# Side-chain variants of a minibinder against SphR

The target is the alkaline phosphatase synthesis transcriptional regulatory protein SphR from Exiguobacterium.

Target sequence: MHILVIDDEASIRHLVKLQLELDGQTVESAADGAAALALQTTQTFDLIVLDLMLPDTTGFDLIPRLRKMTPDLPILMLTARDQMNDKIIGLQLGADDYMTKPFNGTELVLRVKNLLKRAKSLAPAVPIVTDPFLSVDPEERVIRLDGQPLPLTYREYALLALFLTHPKRVFERDELLEQVWGFDFSGQTRAVDIMVQRLRKKLGTQGERIKTIYGVGYKWIDA

Starting binder sequence: SLEARRRRNAGVLKNFINLLKTLRAKLAAAKPGSKEAKLLERLIREAEKFKQEFIEMVAAEEARQ

Predicted starting complex, target first:
């Protein structure tokens, strides 16, 4: 994975870089916000470790700018400040976790690995669901059709959300079985077909947008 | 304050020491000549270099007070 470390203290940049390289990560560093944004224009990063206080900006002001360029980028704040308000504000602005300095190197690696793992399992997810009829609320686990909540089971929600977040992607039946039912499921791929029929019925006129790809599986058609 | 800076500097130095302990332990368990061993040797050299640079920076700061 490719990680960017943003901290004005050279010793901290070196420590974090070495610790993450020991874990097998590729690491770049920046001493301020301007350098970090410049690197982001020429490189793609999988995670950012971000100091709250930088010489040219704050982490609070920098997070929205980093998110504008890469909306789903995991951000770990590493900061000398351990005040409840700073933690709450950072998380509200989209930081995914935080740690205080001085830090434990093992804890740093574990938090970075957990964030990278979660980002992979949620890919591609932050739905820019720009559908004119359907919206997804992942916090409530609700999908609304024309503003009204659909009465979906957990599996029905997961399947429909998967389609809505990947428009035009063809999903094979085995792929859908693994992603929605899990690899422990002992049933057959026919369970996928049955679930699709249930979703089509619940979607009413929008149900035709789950298109059968003969011999392969299913895809969602944009409006 | 001077006390807060000294405490922070002690924390940074401790982080270098603990990292080097971990790296040396992992090198001792690694197969000699392996890719893992070569990586660990590089990381040890860099950590020792950066630790020494940090110590020198702290000493210069203390001399200026």
């Amino acid at each position: 994975m490719h990680i960017l470390v943003i901290d004005d203290e050279a010793s901290i940049r070196h420590l974090v870089k070495l610790q993450l390289e020991l874990d097998g990560q590729t690491v770049e560093s920046a001493a301020d916000g301007a350098a970090a944004l410049a690197l982001q224009t020429t490189q793609t990063f999988d995670l950012i470790v971000l100091d709250l206080m930088l010489p040219d900006t704050t982490g609070f002001d920098l997070i929205p700018r980093l998110r504008k360029m890469t909306p789903d980028l995991p951000i770990l704040m590493l900061t000398a400040r351990d005040q409840m308000n700073d933690k709450i504000i950072g998380l509200q602005l989209g930081a995914d976790d935080y740690m205080t300095k001085p830090f434990n190197g093992t804890e740093l690696v574990l938090r970075v690995k957990n964030l990278l793992k979660r980002a992979k399992s949620l890919a591609p997810a932050v739905p820019i669901v720009t559908d004119p009829f359907l919206s997804v609320d992942p916090e409530e686990r609700v999908i609304r059709l024309d503003g009204q909540p659909l009465p979906l089971t957990y599996r029905e929600y997961a399947l429909l959300a998967l389609f809505l977040t990947h428009p035009k992607r063809v999903f094979e039946r085995d792929e859908l079985l693994e992603q929605v039912w899990g690899f422990d499921f002992s049933g057959q791929t026919r369970a996928v077909d049955i679930m699709v029929q249930r979703l089509r019925k619940k979607l009413g006129t929008q149900g035709e947008r789950i298109k059968t790809i003969y011999g392969v599986g299913y895809k969602w058609i944009d409006a | 304050s001077l006390e807060a800076r000294r405490r922070r500097n002690a924390g940074v130095l401790k982080n270098f020491i603990n990292l080097l302990k971990t790296l040396r332990a992992k090198l001792a368990a690694a197969k000699p000549g392996s890719k893992e061993a070569k990586l660990l040797e590089r990381l040890i050299r860099e950590a020792e270099k950066f630790k020494q640079e940090f110590i020198e920076m702290v000493a210069a700061e203390e001399a200026r007070q």

All structures and changes in binding described here come from computation, and none has been measured.

Round 1. L40Y+A47V enlarges two residues on the binder's second helix, Leu40 and Ala47, which graze target Leu22 and Leu18, respectively. The variant ranks far lower than the starting design, which remains the incumbent, the best design so far. No reliable binding arrangement emerges. Added bulk may crowd the interface, but the two edits cannot be judged separately here.

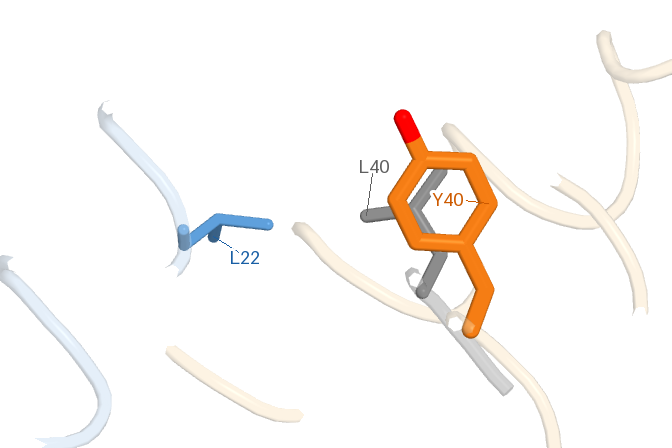
L40Y is shown beside target Leu22, with the old side chain in gray, the new one in orange and the target in blue. These views use one predicted model apiece and draw its polar contacts as dashes; the discussion ignores those that don't recur across predictions.

Round 2. L19K puts a charge on the binder's first helix, where Leu19 rests against target Leu18. Binding is predicted to be much weaker, and the binder cannot be placed with confidence. A likely reason is that lysine disrupts a leucine pairing and brings a group that needs solvation into a nonpolar contact.

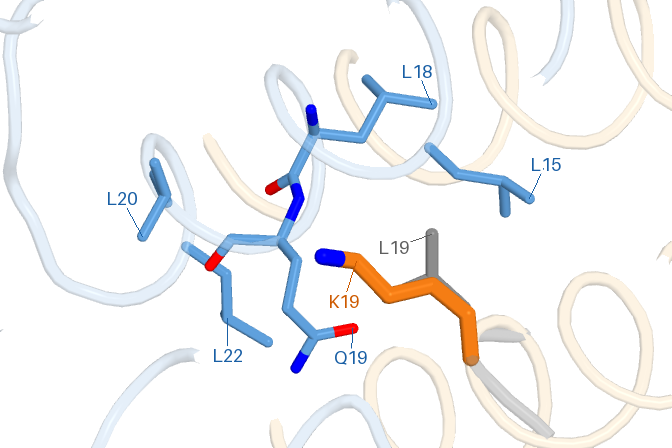
L19K is overlaid on the incumbent's pose near target Leu15, Leu18, Gln19 and Leu22.

Round 3. L40V+L43K shortens binder Leu40, at the edge of target Leu22, and replaces binder Leu43, which lies against target Glu21 and Leu22. The pair is inferior by the score. Val40 has no persistent partner, while Lys43 forms a salt bridge with Glu21 but leaves Leu22. The ion pair apparently does not repay the lost nonpolar packing, although either edit could contribute.

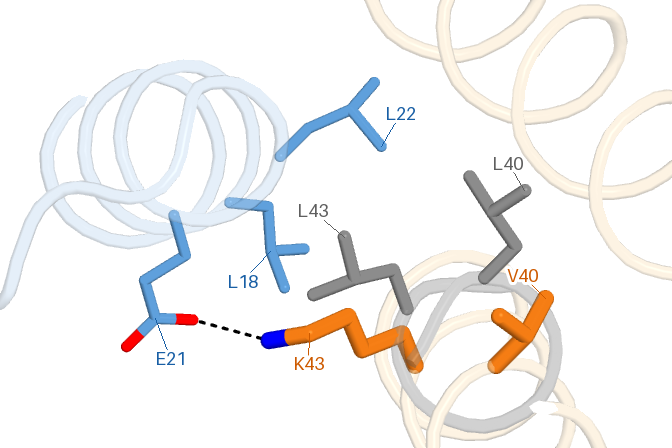
L40V+L43K is shown with target Leu18, Glu21 and Leu22.

Round 4. R42D reverses the charge of binder Arg42, the salt-bridge partner of target Glu21. The edit is predicted to be deleterious. Asp42 makes no lasting contact with the target, and neighboring Leu43 loses its hold on target Leu22. A short acidic side chain cannot pair with glutamate as arginine does, and losing that link may loosen the adjacent packing.

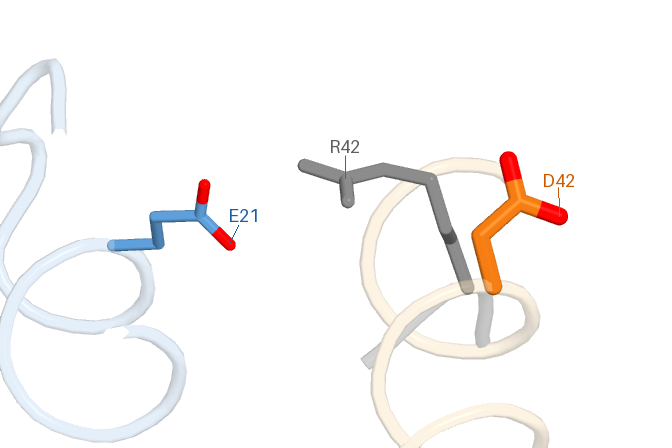
R42D is shown with target Glu21.

Round 5. K26V+R42N exchanges two long basic residues of the binder: Lys26, which lies along target Leu22, and Arg42, which pairs with target Glu21. This variant is predicted to bind far worse, and its position on the target is uncertain. Valine may be too short to reach Leu22, and neutral asparagine cannot form a salt bridge, but their shares of the loss are unknown.

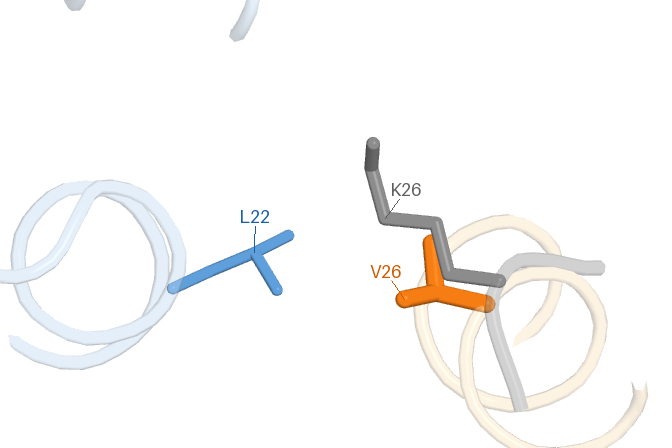
K26V is shown beside target Leu22.

Round 6. L43R substitutes arginine for the binder leucine that spans target Glu21 and Leu22. It ranks lower than the incumbent. Arg43 contacts Glu21 alone, without a salt bridge. Binder Glu46 loses its contacts with target Leu18 and Glu21, while binder Asn15 gains one with target Phe103. As with lysine at this position, leaving Leu22 less covered is a plausible cost.

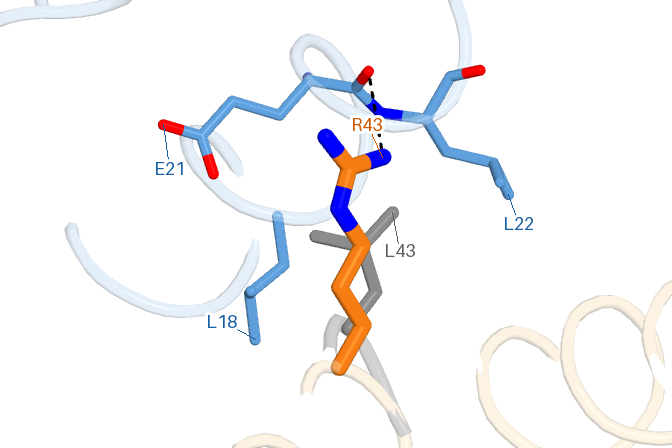
L43R is shown among target Leu18, Glu21 and Leu22.

Round 7. L43G removes the side chain with which binder Leu43 meets target Glu21 and Leu22. The prediction is strongly deleterious, with no well-defined complex. Glycine offers almost no packing surface and tends to destabilize helices, so both the contact and the helix supporting it may suffer.

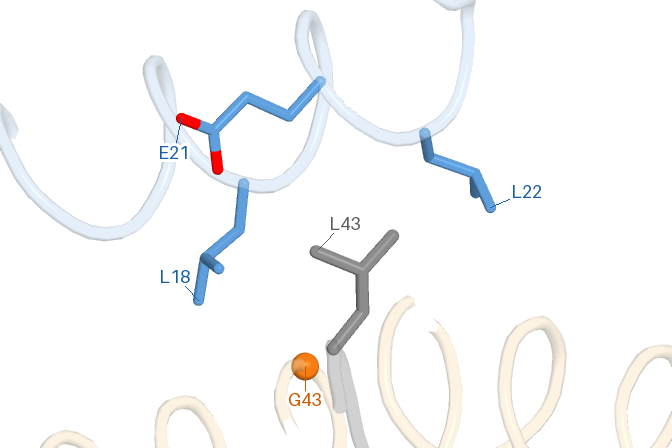
L43G is shown with target Leu18, Glu21 and Leu22.

Round 8. A47G deletes the methyl group of binder Ala47, which only brushes target Leu18. The edit is predicted to be neutral and is not carried forward. Gly47 stays in marginal contact, and binder Leu43 takes over from Glu46 in packing against Leu18. The methyl group thus seems to contribute little to the interface.

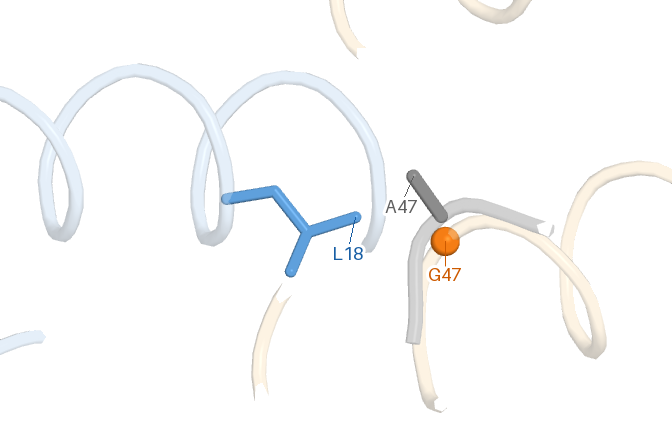
A47G is shown next to target Leu18.

Round 9. L43V+A47M shortens binder Leu43, which contacts target Glu21 and Leu22, and lengthens binder Ala47, just within reach of target Leu18. The combination is far inferior by the score and yields no trustworthy pose. Valine may fall short of the surface that leucine covers, or methionine may lack room; this round does not distinguish the two.

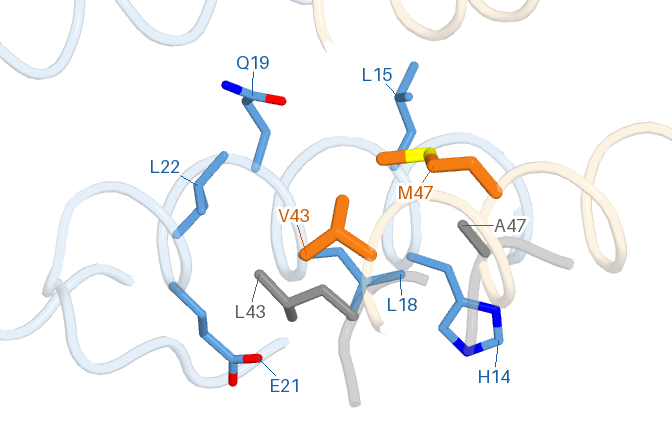
L43V+A47M is shown against target residues including His14, Leu18, Glu21 and Leu22.

Round 10. R42L places a nonpolar side chain where binder Arg42 forms its ion pair with target Glu21. Predicted binding is much weaker, and the model settles on no dependable arrangement. Every variant with Arg42 replaced has ranked lower, which suggests that the salt bridge matters. The contacts do not explain why leucine fares worse than aspartate.

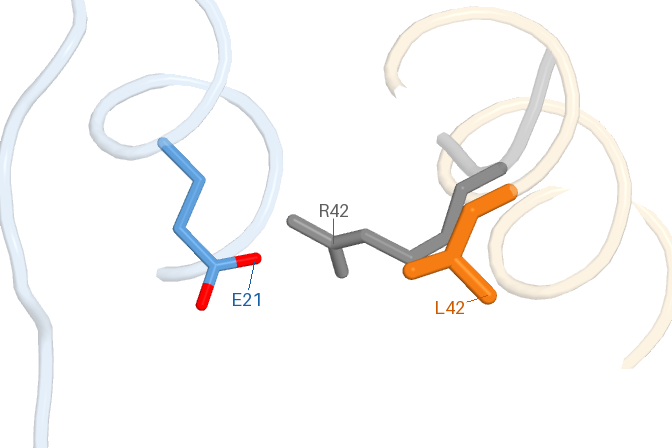
R42L is shown beside target Glu21.

Round 11. N15W introduces a large aromatic ring on the first helix, where binder Asn15 touches only target Leu15. The variant is predicted to bind more tightly and becomes the incumbent. Trp15 keeps that contact, extends across target Val16, Gln19, Phe103, Gly105 and Leu108, and forms a hydrogen bond with Gln19. Binder Leu43 also picks up target Leu18. The indole probably fills a largely nonpolar site that asparagine is too small to occupy, while still offering a polar group to Gln19.

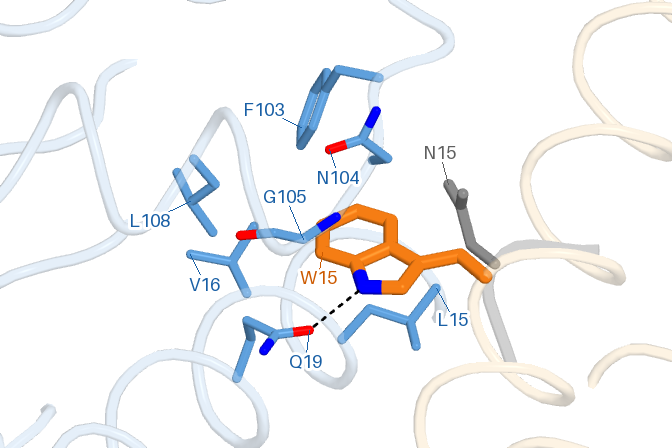
N15W is shown with target Leu15, Val16, Gln19, Phe103, Asn104, Gly105 and Leu108.

Round 12. F50L, made in the Trp15 incumbent, removes the ring that binder Phe50 sets against target His14 and Leu18. It ranks far lower. Leu50 retains only His14, and the binder also loses the salt bridge from Arg42 to target Glu21 and the contact from Leu43 to target Leu18. The broad phenyl ring may help seat the second helix, which would account for effects two turns away.

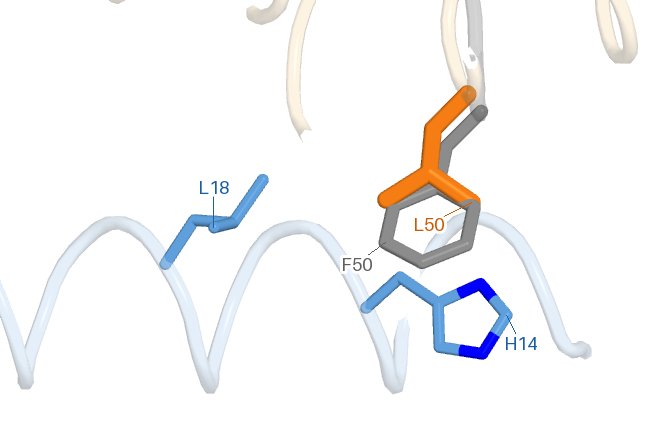
F50L is shown with target His14 and Leu18.

Round 13. F54W enlarges the ring of binder Phe54, which sits against target Ser11. The variant is predicted to bind worse. Trp54 meets the same serine and gains no other partner. The contacts give no clear cause, though a small polar residue probably offers little reward for extra aromatic surface.

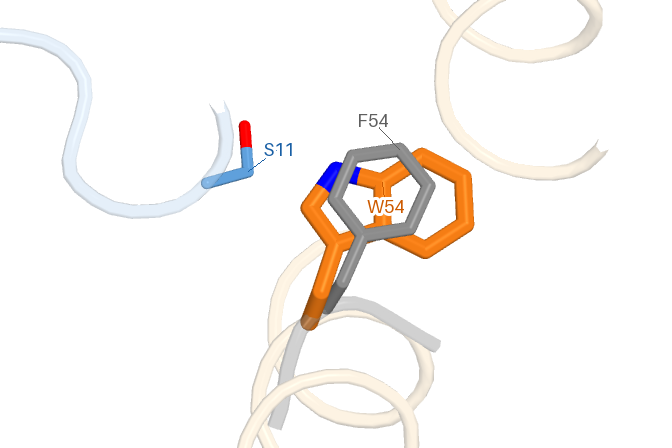
F54W is shown next to target Ser11.

Round 14. A47Y+F54H alters binder Ala47, in slight contact with target Leu18, and binder Phe54, against target Ser11. Together the edits are predicted to be deleterious. Tyr47 lies against target His14 and Leu18 and hydrogen-bonds to the His14 backbone, while His54 hydrogen-bonds to Ser11. The binder shifts, so that its Arg8 reaches target Lys101 and its Val12 and Leu19 reach target Leu15. Meanwhile binder Arg42 loses its salt bridge, and binder Leu43 leaves target Leu18 and Leu22. Tyrosine may wedge the second helix out of place, trading established contacts for less useful ones.

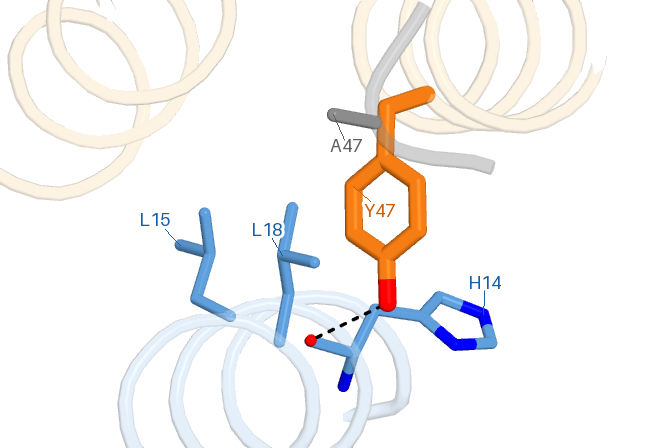
A47Y is shown with target His14, Leu15 and Leu18.

Round 15. A47D+F50Q makes two binder positions polar: Ala47, which skims target Leu18, and Phe50, which covers target His14 and Leu18. By the score the result is far inferior, and no convincing complex is obtained. Placing a carboxylate near Leu18 is probably costly, though round 12 suggests that losing the phenyl ring could suffice.

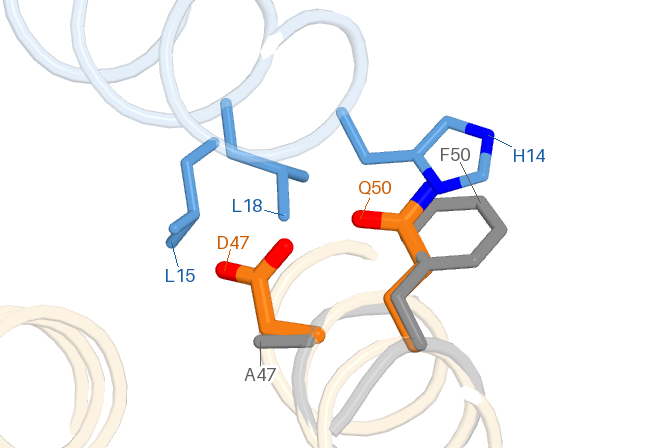
A47D+F50Q is overlaid on the incumbent's pose beside target His14, Leu15 and Leu18.

Round 16. F54H alone replaces the binder phenylalanine facing target Ser11. It ranks higher and joins N15W in the incumbent. His54 preserves the packing against Ser11 and adds a hydrogen bond, and binder Val12 gains contacts with target Ile12 and Leu15. A compact polar ring appears to suit the serine hydroxyl better than phenylalanine or tryptophan does. Because this variant differs from that of round 14 only at position 47, the earlier loss can be assigned to A47Y.

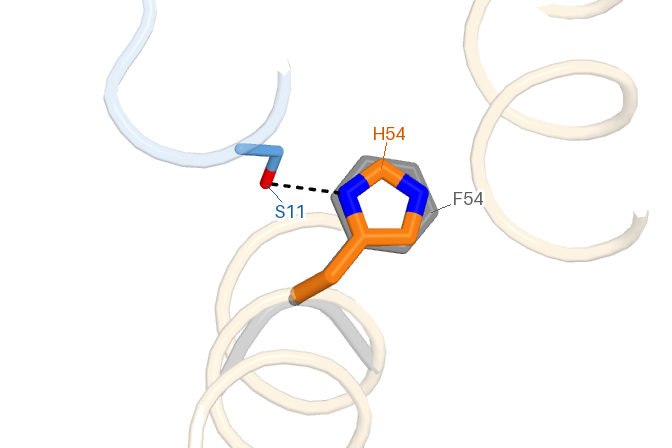
F54H is shown with target Ser11.

Round 17. R8Y+L40Y installs a tyrosine on each helix. In the incumbent, binder Arg8 forms a salt bridge with target Glu9 and leans on target Lys101, while binder Leu40 scarcely reaches target Leu22. The pair is predicted to be beneficial, and both edits are carried forward. Tyr8 hydrogen-bonds to Glu9 and lies against the target loop residues Glu9, Lys101 and Pro102, and Tyr40 makes fuller contact with Leu22. Binder Val12 loses target Ile12 and Leu15, and binder Trp15 loses a contact with target Asn104. The added ring packing may outweigh these losses, but neither edit can be credited alone. Tolerance of Tyr40 here casts suspicion on A47V in round 1, although the backgrounds differ.

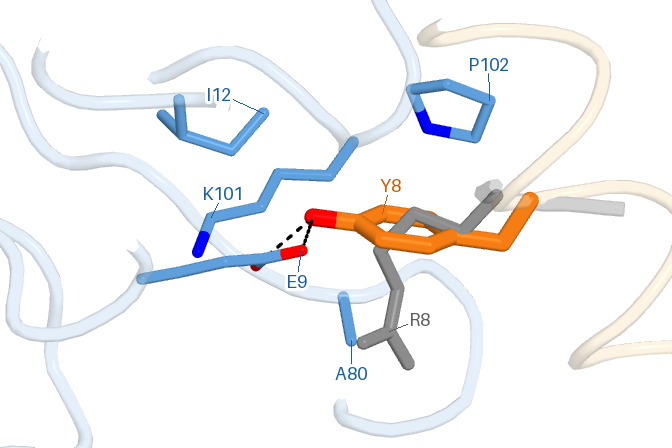
R8Y is shown with target Glu9, Ile12, Ala80, Lys101 and Pro102.

Round 18. E46D shortens binder Glu46, which touches target Leu18 and lies close to the like-charged target Glu21. Predicted binding is essentially unchanged, so the incumbent stands. Asp46 is no longer close to Glu21 but only grazes Leu18. Reduced repulsion and reduced packing may roughly cancel.

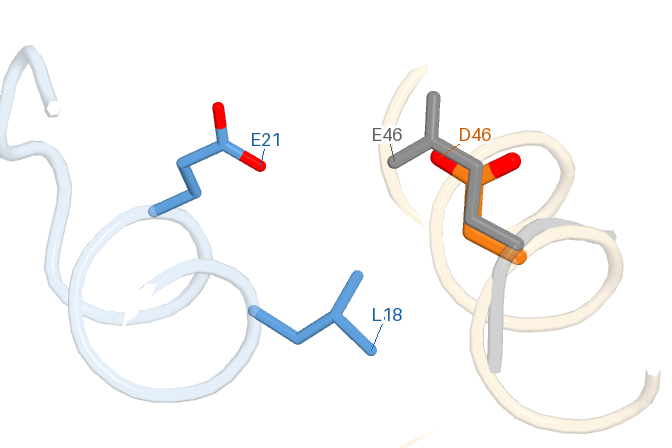
E46D is shown with target Leu18 and Glu21.

The best design overall is that of round 17, carrying R8Y+N15W+L40Y+F54H. It ranks far higher than the starting design, and its interface is predicted with confidence.

Final binder sequence: SLEARRRYNAGVLKWFINLLKTLRAKLAAAKPGSKEAKLYERLIREAEKFKQEHIEMVAAEEARQ

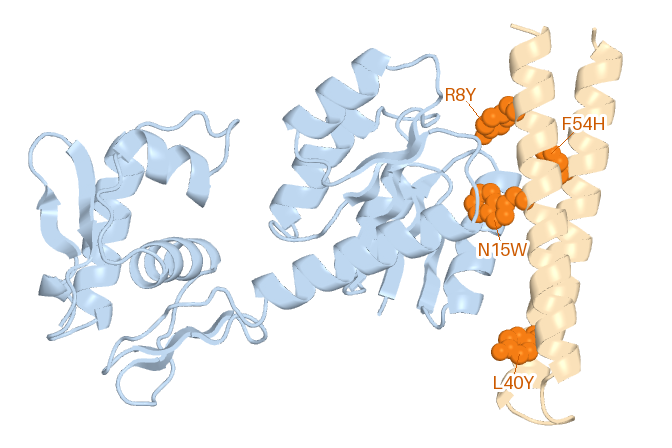
The final complex is shown with the target in pale blue, the binder in pale orange and the side chains of R8Y+N15W+L40Y+F54H as orange spheres.

The predictions favor a binder that covers the nonpolar stripe formed by target Leu15, Leu18 and Leu22. On the binder's first helix, this means tryptophan at position 15, reaching from target Leu15 to Phe103 and Leu108 and hydrogen-bonding to Gln19, with further packing from binder Phe16, Leu19, Leu23 and Lys26. On the second helix, it means leucine at 43 against target Leu22, supported by phenylalanine at 50 against target His14.

Around that stripe, the predictions favor matched polar partners: binder Arg42 for target Glu21, and binder His54 for target Ser11. Tyrosines at binder positions 8 and 40 are favored as a pair, the first against the target's loops and the second against its Leu22. Binder position 47 is best kept small, as alanine or glycine, and position 46 accepts either acidic residue. The changes to avoid in the binder, by the same predictions, are a positive charge at 19 or 43, a shortened side chain at 43, replacement of Arg42, loss of the ring at 50, bulk at 47 and tryptophan at 54.